The target was the Rhodobacterales protein annotated as polyketide cyclase / dehydrase and lipid transport.

Target sequence: MKFASKEDIAAPIDAVFTMLADFDSFERAAMRRGAEVQRTDNLRAPGPGMSWNARFMLRGRERRISVVLSTYDPPNQMVFTGGSPGLEAEMVIDLVALSRQRTRMSVSLKLSPKTLSARLMVQSLKLARSNLNRKFHLRVADYATDIEDRYSQTA

Starting minibinder: DITEEDLDEFLELLKKDLSKKEALEAFEKIFGDSEDNNFIGAGIYIFYKKFGGNIKKVKKYLKSNEDLN

Modelled complex:
């Protein structure tokens, strides 16, 4: 099951990538929402193999996921892989410079079930695909706006 | 976790012309009460109706790894 969205951001590609690669801010935002997030690698600089464990409550159960930064190609792309044993996930963030001051951010999320329970869940989620697509688009758009606003305040 | 044998048991129960409420109760009894299981059970019931009660088609679709975009 795959979700995808594109947003145009009034900022240079290097500035957009720098804000997306601000992993400390992502960790803090997740913890403000009640998640526990812990680094699970020993890398001293951003790059392939950066990893996290996260614990959070969803639908009355504690969920545990692992995430690995599998591709780190500034300023163009990041790929995150992970999920849980029953449900693999891949997130791709692609950046393309439209001009010196405009960037197109493309975000995709692919869910790959590996257990019967996860397959049943994913197939059932397809009944709500239109609503899930709308929510995905809104979240990507909100994030693009936040990047654009942060850039405009520093420029 | 859900086993294939338990899924088959639920699908055979659907042949008894169950109401939506009865179908969800049967699913909960087999798999346990949780928000995830309730969501899955409702989905299976909807697919059962959409496929005209053809359990073979329902099972093939549910076990598919392909995205239905």
């Amino acid at each position: 099951m795959k979700f995808a969205s594109k947003e145009d951001i009034a900022a240079p590609i290097d500035a957009v990538f720098t804000m997306l690669a601000d992993f400390d801010s992502f960790e803090r935002a997740a913890m403000r929402r009640g998640a526990e997030v812990q680094r699970t690698d020993n890398l001293r600089a951003p790059g392939p193999g950066m990893s996290w464990n996260a614990r959070f409550m969803l639908r009355g159960r504690e969920r545990r996921i692992s995430v690995v930064l599998s591709t780190y190609d500034p300023p163009n792309q990041m790929v995150f892989t992970g999920g849980s044993p029953g449900l693999e996930a891949e997130m791709v963030i692609d950046l393309v410079a439209l001009s010196r001051q405009r960037t197109r951010m493309s975000v995709s999320l692919k869910l790959s079930p590996k257990t019967l329970s996860a397959r049943l869940m994913v197939q059932s989620l397809k009944l709500a695909r239109s609503n899930l697509n709308r929510k995905f688009h809104l979240r990507v758009a909100d994030y693009a706006t936040d990047i654009e606003d942060r850039y405009s305040q520093t420029a | 976790d859900i086993t294939e044998e338990d899924l088959d048991e639920f699908l055979e129960l659907l042949k008894k012309d169950l109401s939506k409420k009865e179908a969800l109760e049967a699913f909960e009894k087999i798999f346990g009460d949780s928000e995830d299981n309730n969501f899955i059970g409702a989905g299976i019931y909807i697919f059962y109706k959409k496929f005209g009660g053809n359990i073979k088609k329902v099972k093939k679709y549910l076990k598919s790894n392909e995205d239905l975009n």

All structures and effects on binding described here are computed estimates, and none was measured.

## Trial 1

The binder received methionine in place of Gly43, which had grazed target Ser124 and Leu127, and leucine in place of Tyr61, which had packed against target Gln123 and made a backbone hydrogen bond to it. The variant ranked far below the starting design, which was retained. No reliable complex was predicted, possibly because position 43 had no room for a long side chain.

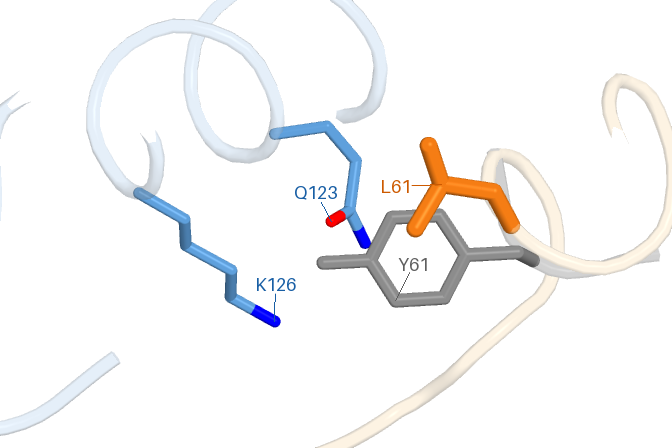
Leucine (orange) in place of binder Tyr61 (gray), with target Gln123 and Lys126 in blue. Here and below, any dashes link polar atoms that lie close in one sampled model; a bond that most other predictions lack is treated as absent in the text.

## Trial 2

Threonine went in place of Lys50, which had brushed target Leu127, and glycine in place of Leu62, which had rested on target Leu120. This pair ranked lower. Thr50 made no stable contact, Gly62 only skimmed the target, and binder Asn65 lost its hydrogen bond to target Arg119. Reduced hydrophobic packing at position 62 probably contributed.

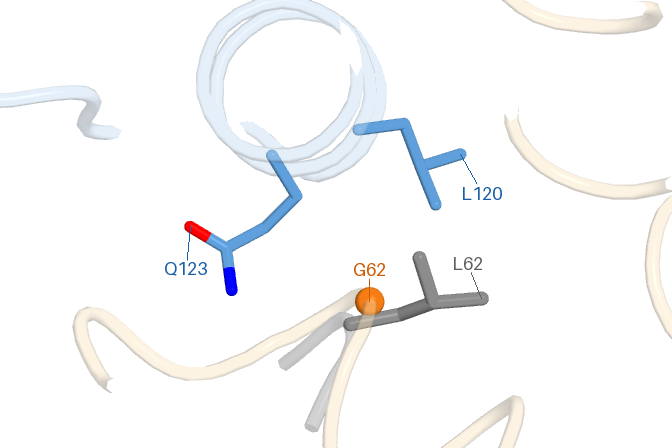
Glycine in place of Leu62, with target Leu120 and Gln123.

## Trial 3

The edits were leucine in place of Phe39, which had covered target Met121, Ser124 and Leu125, and histidine in place of Gly43, near target Ser124 and Leu127. The result ranked far lower, and its placement on the target was uncertain. Crowding at position 43 would again fit, although neither edit was tested alone.

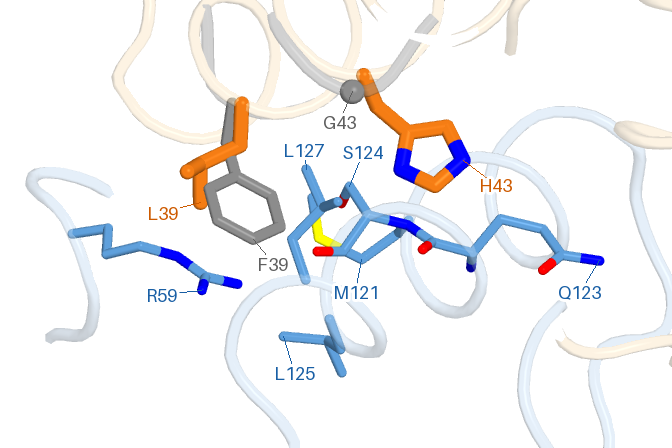
Histidine in place of Gly43 and leucine in place of Phe39, with target Met121, Ser124, Leu125 and Leu127.

## Trial 4

Arginine was put in place of Phe47, which had lain against target Gln123, Ser124 and Leu127, and phenylalanine in place of Asn69, which had no regular partner. The design ranked lower. Arg47 hydrogen-bonded to the Gln123 backbone and kept Leu127 but lost Ser124, while Phe69 stayed free. A flexible, charged side chain may have covered this patch less well than a ring.

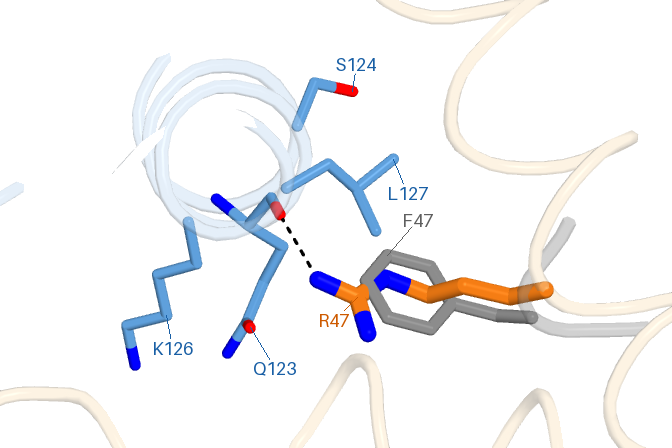
Arginine in place of Phe47, with target Gln123, Ser124 and Leu127.

## Trial 5

This variant carried aspartate in place of Lys50, at the edge of target Leu127, and phenylalanine in place of Leu68, which had no lasting contact. Its rank was essentially unchanged, and neither edit was kept. Phe68 packed against Leu127, while Asp50 did not engage the target. The effects may have been small or may have cancelled.

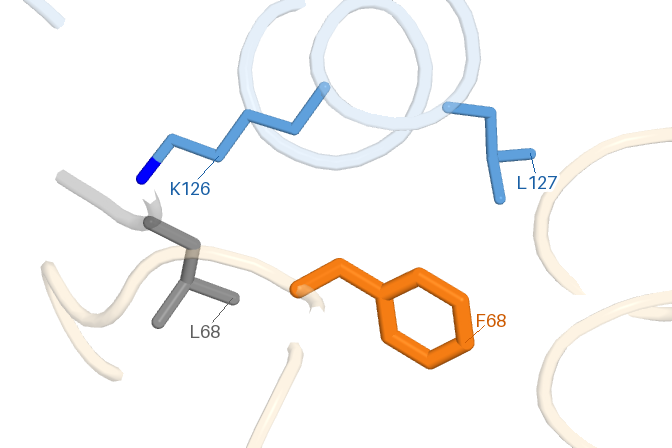
Phenylalanine in place of Leu68, with target Lys126 and Leu127 and the old binder overlaid on the new pose.

## Trial 6

Leucine stood in place of Asp1, a hydrogen-bond partner of target Ser117, and tyrosine in place of the unengaged Asn69. Together they ranked lower. Tyr69 reached target Leu127, but Leu1 only brushed Ser117, and binder Asp36 lost its salt bridge to target Arg59. The polar losses may have outweighed the added packing.

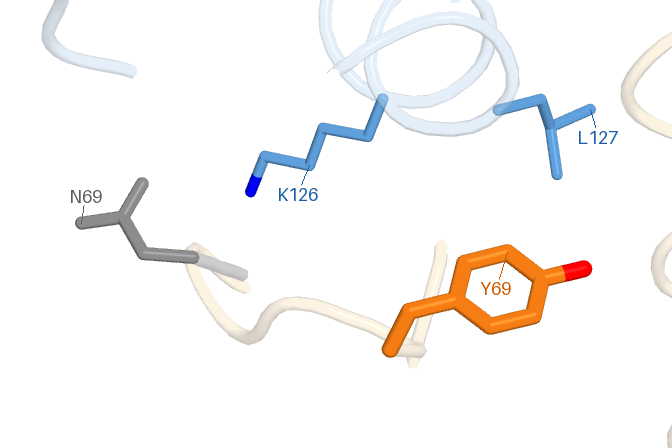
Tyrosine in place of Asn69, with target Lys126 and Leu127 and the old binder overlaid on the new pose.

## Trial 7

Phenylalanine in place of Asp1 was paired with alanine in place of Leu62, changing the partners of target Ser117 and Leu120, respectively. The variant ranked far lower and had no dependable binding mode. Removing both a hydrogen-bonding side chain and a hydrophobic anchor was a plausible cause.

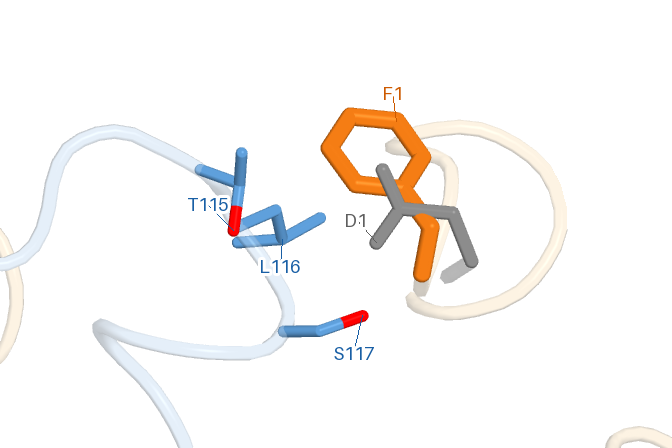
Phenylalanine in place of Asp1, overlaid on the earlier pose, with target Thr115, Leu116 and Ser117.

## Trial 8

Tyrosine went in place of Asp36, which had formed salt bridges with target Arg59 and Arg63 and touched Met121, and lysine in place of Asn65, which had hydrogen-bonded to target Arg119. The ranking fell steeply. Tyr36 packed against target Arg61, Arg63 and Met121 without salt bridges, and Lys65 merely grazed target Lys126. This basic surface probably disfavored both losing a negative charge and gaining a positive one.

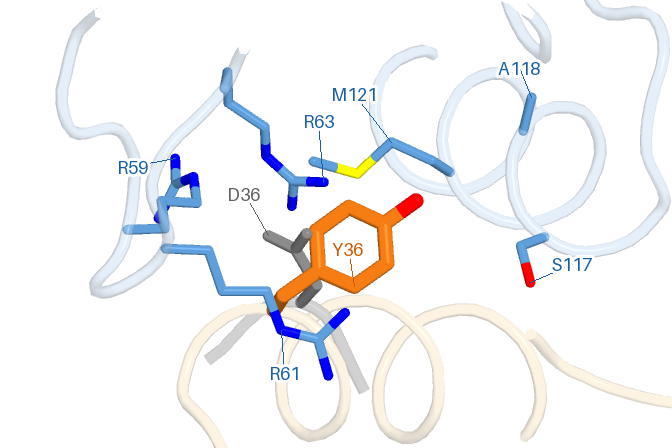
Tyrosine in place of Asp36, with target Arg59, Arg61, Arg63 and Met121.

## Trial 9

The binder took asparagine in place of Asp1, which had bonded to target Ser117, and leucine in place of Phe47, which had covered target Gln123, Ser124 and Leu127. It ranked lower. Both new residues made only glancing contact, and binder Tyr61 lost its backbone hydrogen bond to Gln123. Leucine may have been too short to span the patch.

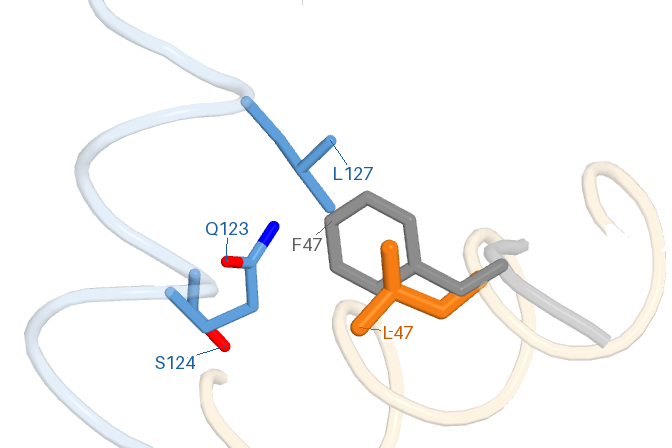
Leucine in place of Phe47, with target Gln123, Ser124 and Leu127.

## Trial 10

Tryptophan was introduced in place of both Leu68 and Asn69, neither of which had consistently touched the target. The design ranked lower. Trp68 lay against target Leu127, and Trp69 against target Lys126 and Arg129, gains that did not explain the decline.

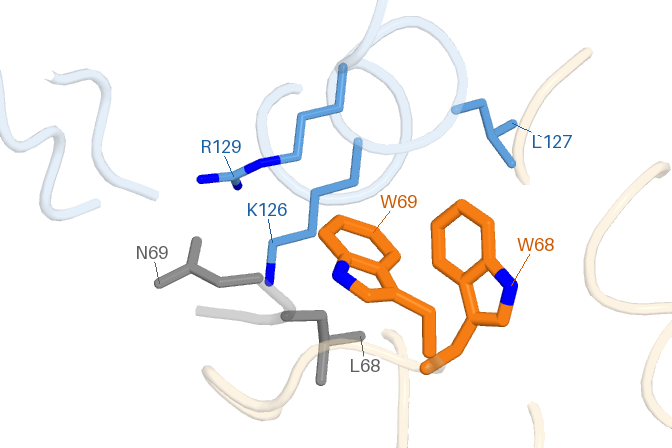
Tryptophans in place of Leu68 and Asn69, with target Lys126, Leu127 and Arg129 and the old binder overlaid on the new pose.

## Trial 11

Tryptophan in place of Thr3 accompanied methionine in place of Lys50, where the old residues had lightly touched target Leu116 and Leu127, respectively. This combination ranked far lower and could not be placed reliably. Such marginal contacts offered little explanation, though tryptophan might have crowded the binder's N-terminal loop.

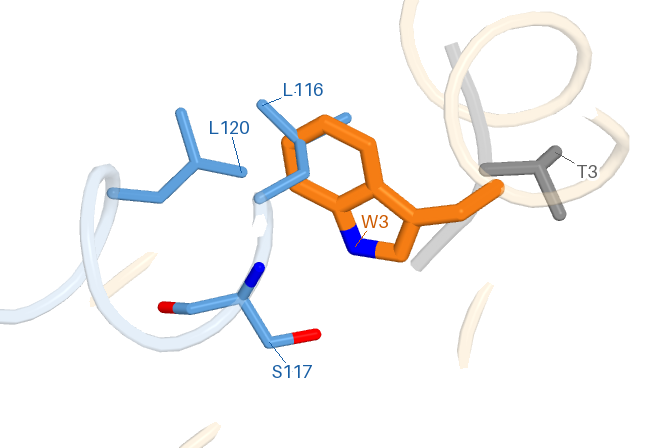
Tryptophan in place of Thr3, overlaid on the earlier pose, with target Leu116, Ser117 and Leu120.

## Trial 12

The edits were leucine in place of Tyr61, which had packed against and bonded to target Gln123, and serine in place of the unengaged Leu68. A lower rank followed. Leu61 kept the backbone hydrogen bond without the packing, and Ser68 skimmed target Lys126. Position 61 may have been better suited to an aromatic ring.

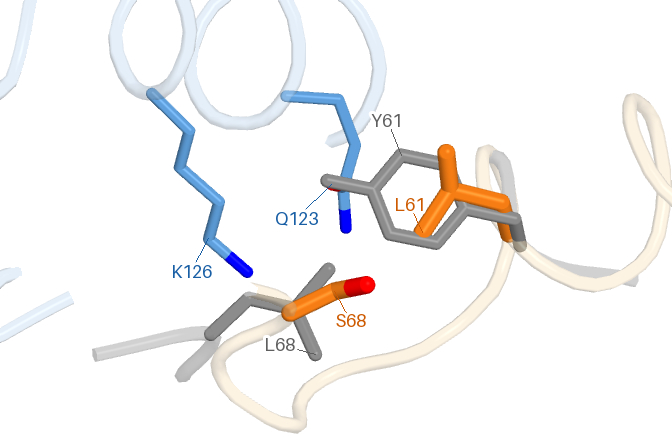
Leucine in place of Tyr61 and serine in place of Leu68, with target Gln123 and Lys126.

## Trial 13

Leucine went in place of Ile44, which had no stable contact, and tyrosine in place of Asp67, which had grazed target Lys126. The variant ranked lower. Leu44 brushed target Leu120, and Tyr67 rested on target Lys126 and Arg129. However, binder Tyr61 and Asn65 lost their holds on target Gln123 and Arg119, suggesting that the binder's C-terminal segment had shifted unfavorably.

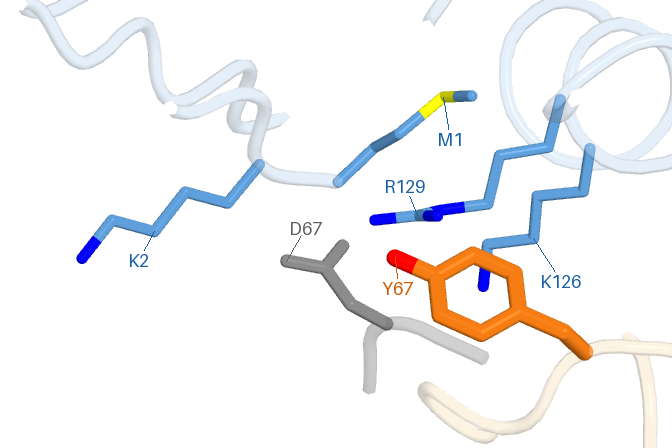
Tyrosine in place of Asp67, with target Lys126 and Arg129 and the old binder overlaid on the new pose.

## Trial 14

Aspartate was tried in place of Glu4, on the fringe of target Leu116, with lysine in place of Leu62, the partner of target Leu120. The pair ranked far lower, and no convincing complex emerged. Putting a charge into the hydrophobic contact with Leu120 seemed the likelier cause.

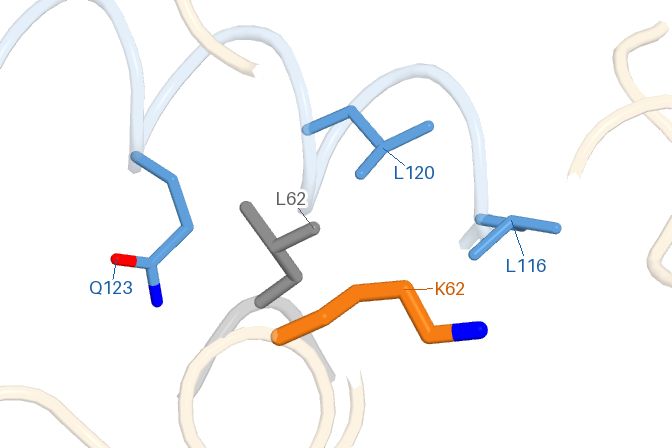
Lysine in place of Leu62, with target Leu116, Leu120 and Gln123.

## Trial 15

The binder received methionine in place of Leu7, which had rested on target Leu116, and tyrosine in place of Phe47, which had covered target Gln123, Ser124 and Leu127. It ranked about level with the start, which remained the best design so far. Met7 packed against target Leu120 instead, while Tyr47 kept Gln123 and Leu127 and hydrogen-bonded to the Gln123 backbone. Gains and losses may have balanced.

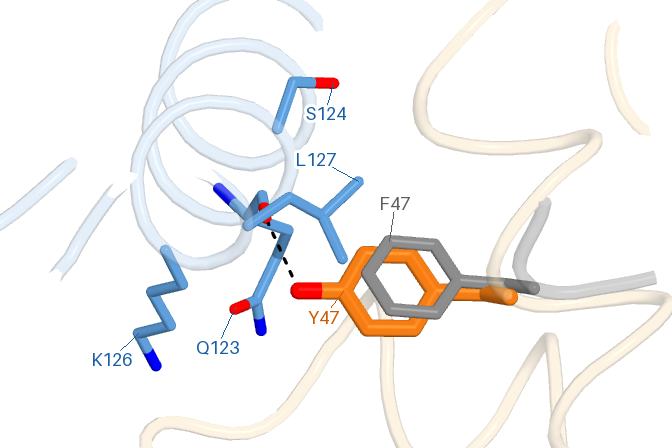
Tyrosine in place of Phe47, with target Gln123, Ser124 and Leu127.

## Trial 16

Arginine stood in place of Asp67, which had brushed target Lys126, and proline in place of the unengaged Leu68. This design ranked lower. Pro68 packed against Lys126, while Arg67 only grazed it. A positive charge near target Lys126 and Arg129 was probably unfavorable.

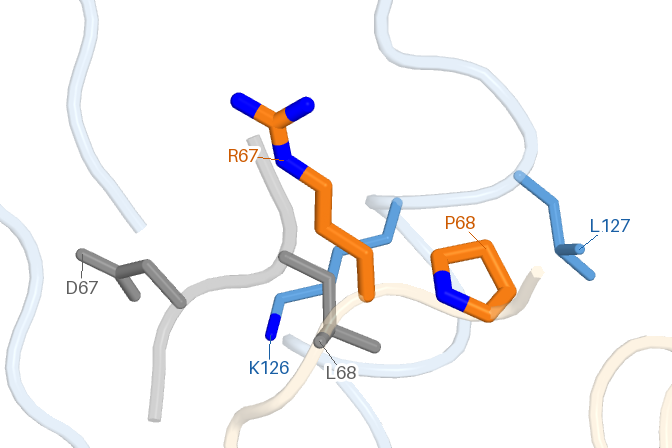
Arginine in place of Asp67 and proline in place of Leu68, with target Lys126 and Leu127 and the old binder overlaid on the new pose.

## Trial 17

Isoleucine went in place of Phe39, which had contacted target Met121, Ser124 and Leu125, and tyrosine in place of Phe47, which had contacted target Gln123, Ser124 and Leu127. The variant ranked higher, and both edits were carried forward. Ile39 packed only against Met121, and Tyr47 lay on Gln123 and Leu127 and again bonded to the Gln123 backbone. That bond may have helped, but the same tyrosine brought no net gain in trial 15, so the accompanying edit apparently mattered.

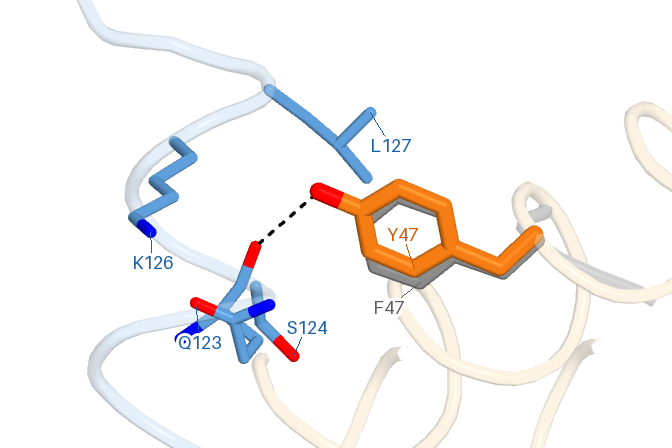
Tyrosine in place of Phe47, with target Gln123, Ser124, Lys126 and Leu127.

## Trial 18

Aspartate was put in place of Asn54, which had no regular target contact, and phenylalanine in place of Tyr61, which had packed against and bonded to target Gln123. The result ranked higher than the best design so far and replaced it. Phe61 kept just the backbone hydrogen bond and Asp54 stayed unengaged, so these contacts did not explain the gain. Extra negative charge may have complemented the basic site from a distance.

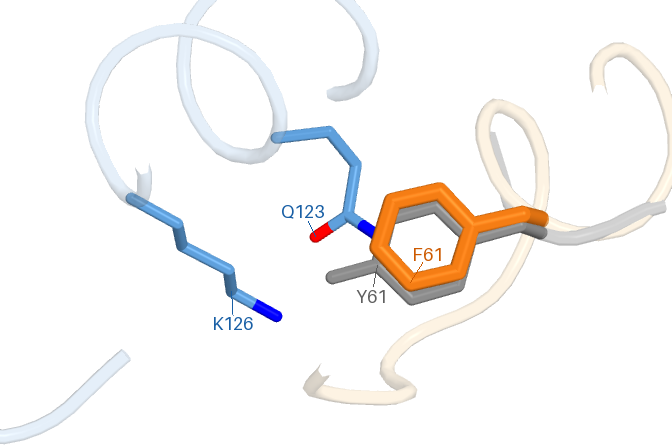
Phenylalanine in place of Tyr61, with target Gln123 and Lys126.

## Trial 19

The edits were aspartate in place of Glu35, which had lain against target Arg59, and leucine in place of Phe61, whose backbone had bonded to target Gln123. The variant ranked lower than the best design so far and was dropped. Both contacts survived, but binder Leu7 lost its packing against target Leu120. The ring at position 61 may have supported the binder's own fold.

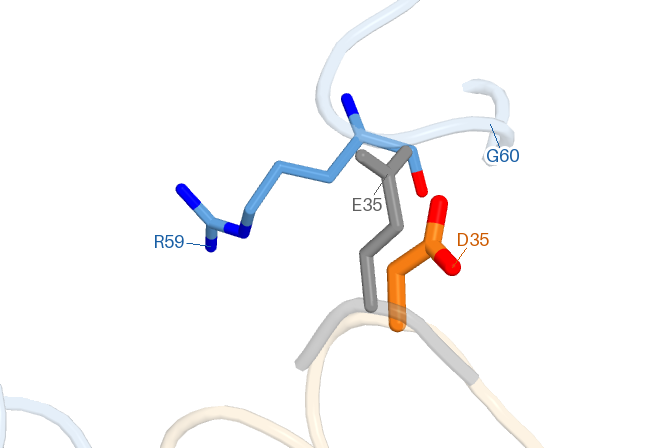
Aspartate in place of Glu35, with target Arg59 and Gly60.

## The resulting design

The best design overall came from trial 18 and ranked far higher than the start, with a confidently predicted interface. It carried isoleucine in place of Phe39, tyrosine in place of Phe47, aspartate in place of Asn54 and phenylalanine in place of Tyr61.

Final sequence: DITEEDLDEFLELLKKDLSKKEALEAFEKIFGDSEDNNIIGAGIYIYYKKFGGDIKKVKKFLKSNEDLN

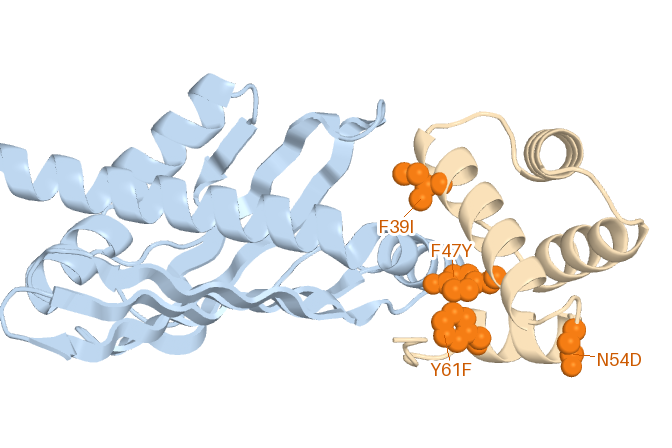
The final complex, with the target in pale blue, the binder in pale orange and side chains that differ from the start as orange spheres.

The predictions favored a hydrophobic binder face against the target helix spanning Leu116 to Arg129. Binder Leu7, Ile39, Ile40, Ile46 and Leu62 together covered target Leu116, Leu120, Met121 and Leu127. The best-ranked designs kept aromatic rings at binder positions 47 and 61, with Tyr47 combining packing and a hydrogen bond at target Gln123.

Around that face, the predictions favored acidic and polar groups. In the final model, binder Asp36 formed salt bridges with target Arg59 and Arg63, and binder Asp67 with target Lys126 and Arg129. Binder Asn65 bonded to target Arg119, while the backbones of binder Ile2 and residues 64 to 66 tied both terminal loops to the target helix.

Because edits came in pairs, the evidence against any one was indirect. With that limit, the predictions favored avoiding bulk at binder Gly43, a small or charged residue at Leu62, leucine at position 61, aromatics at Asn69, and loss of the aspartates at positions 1, 36 and 67.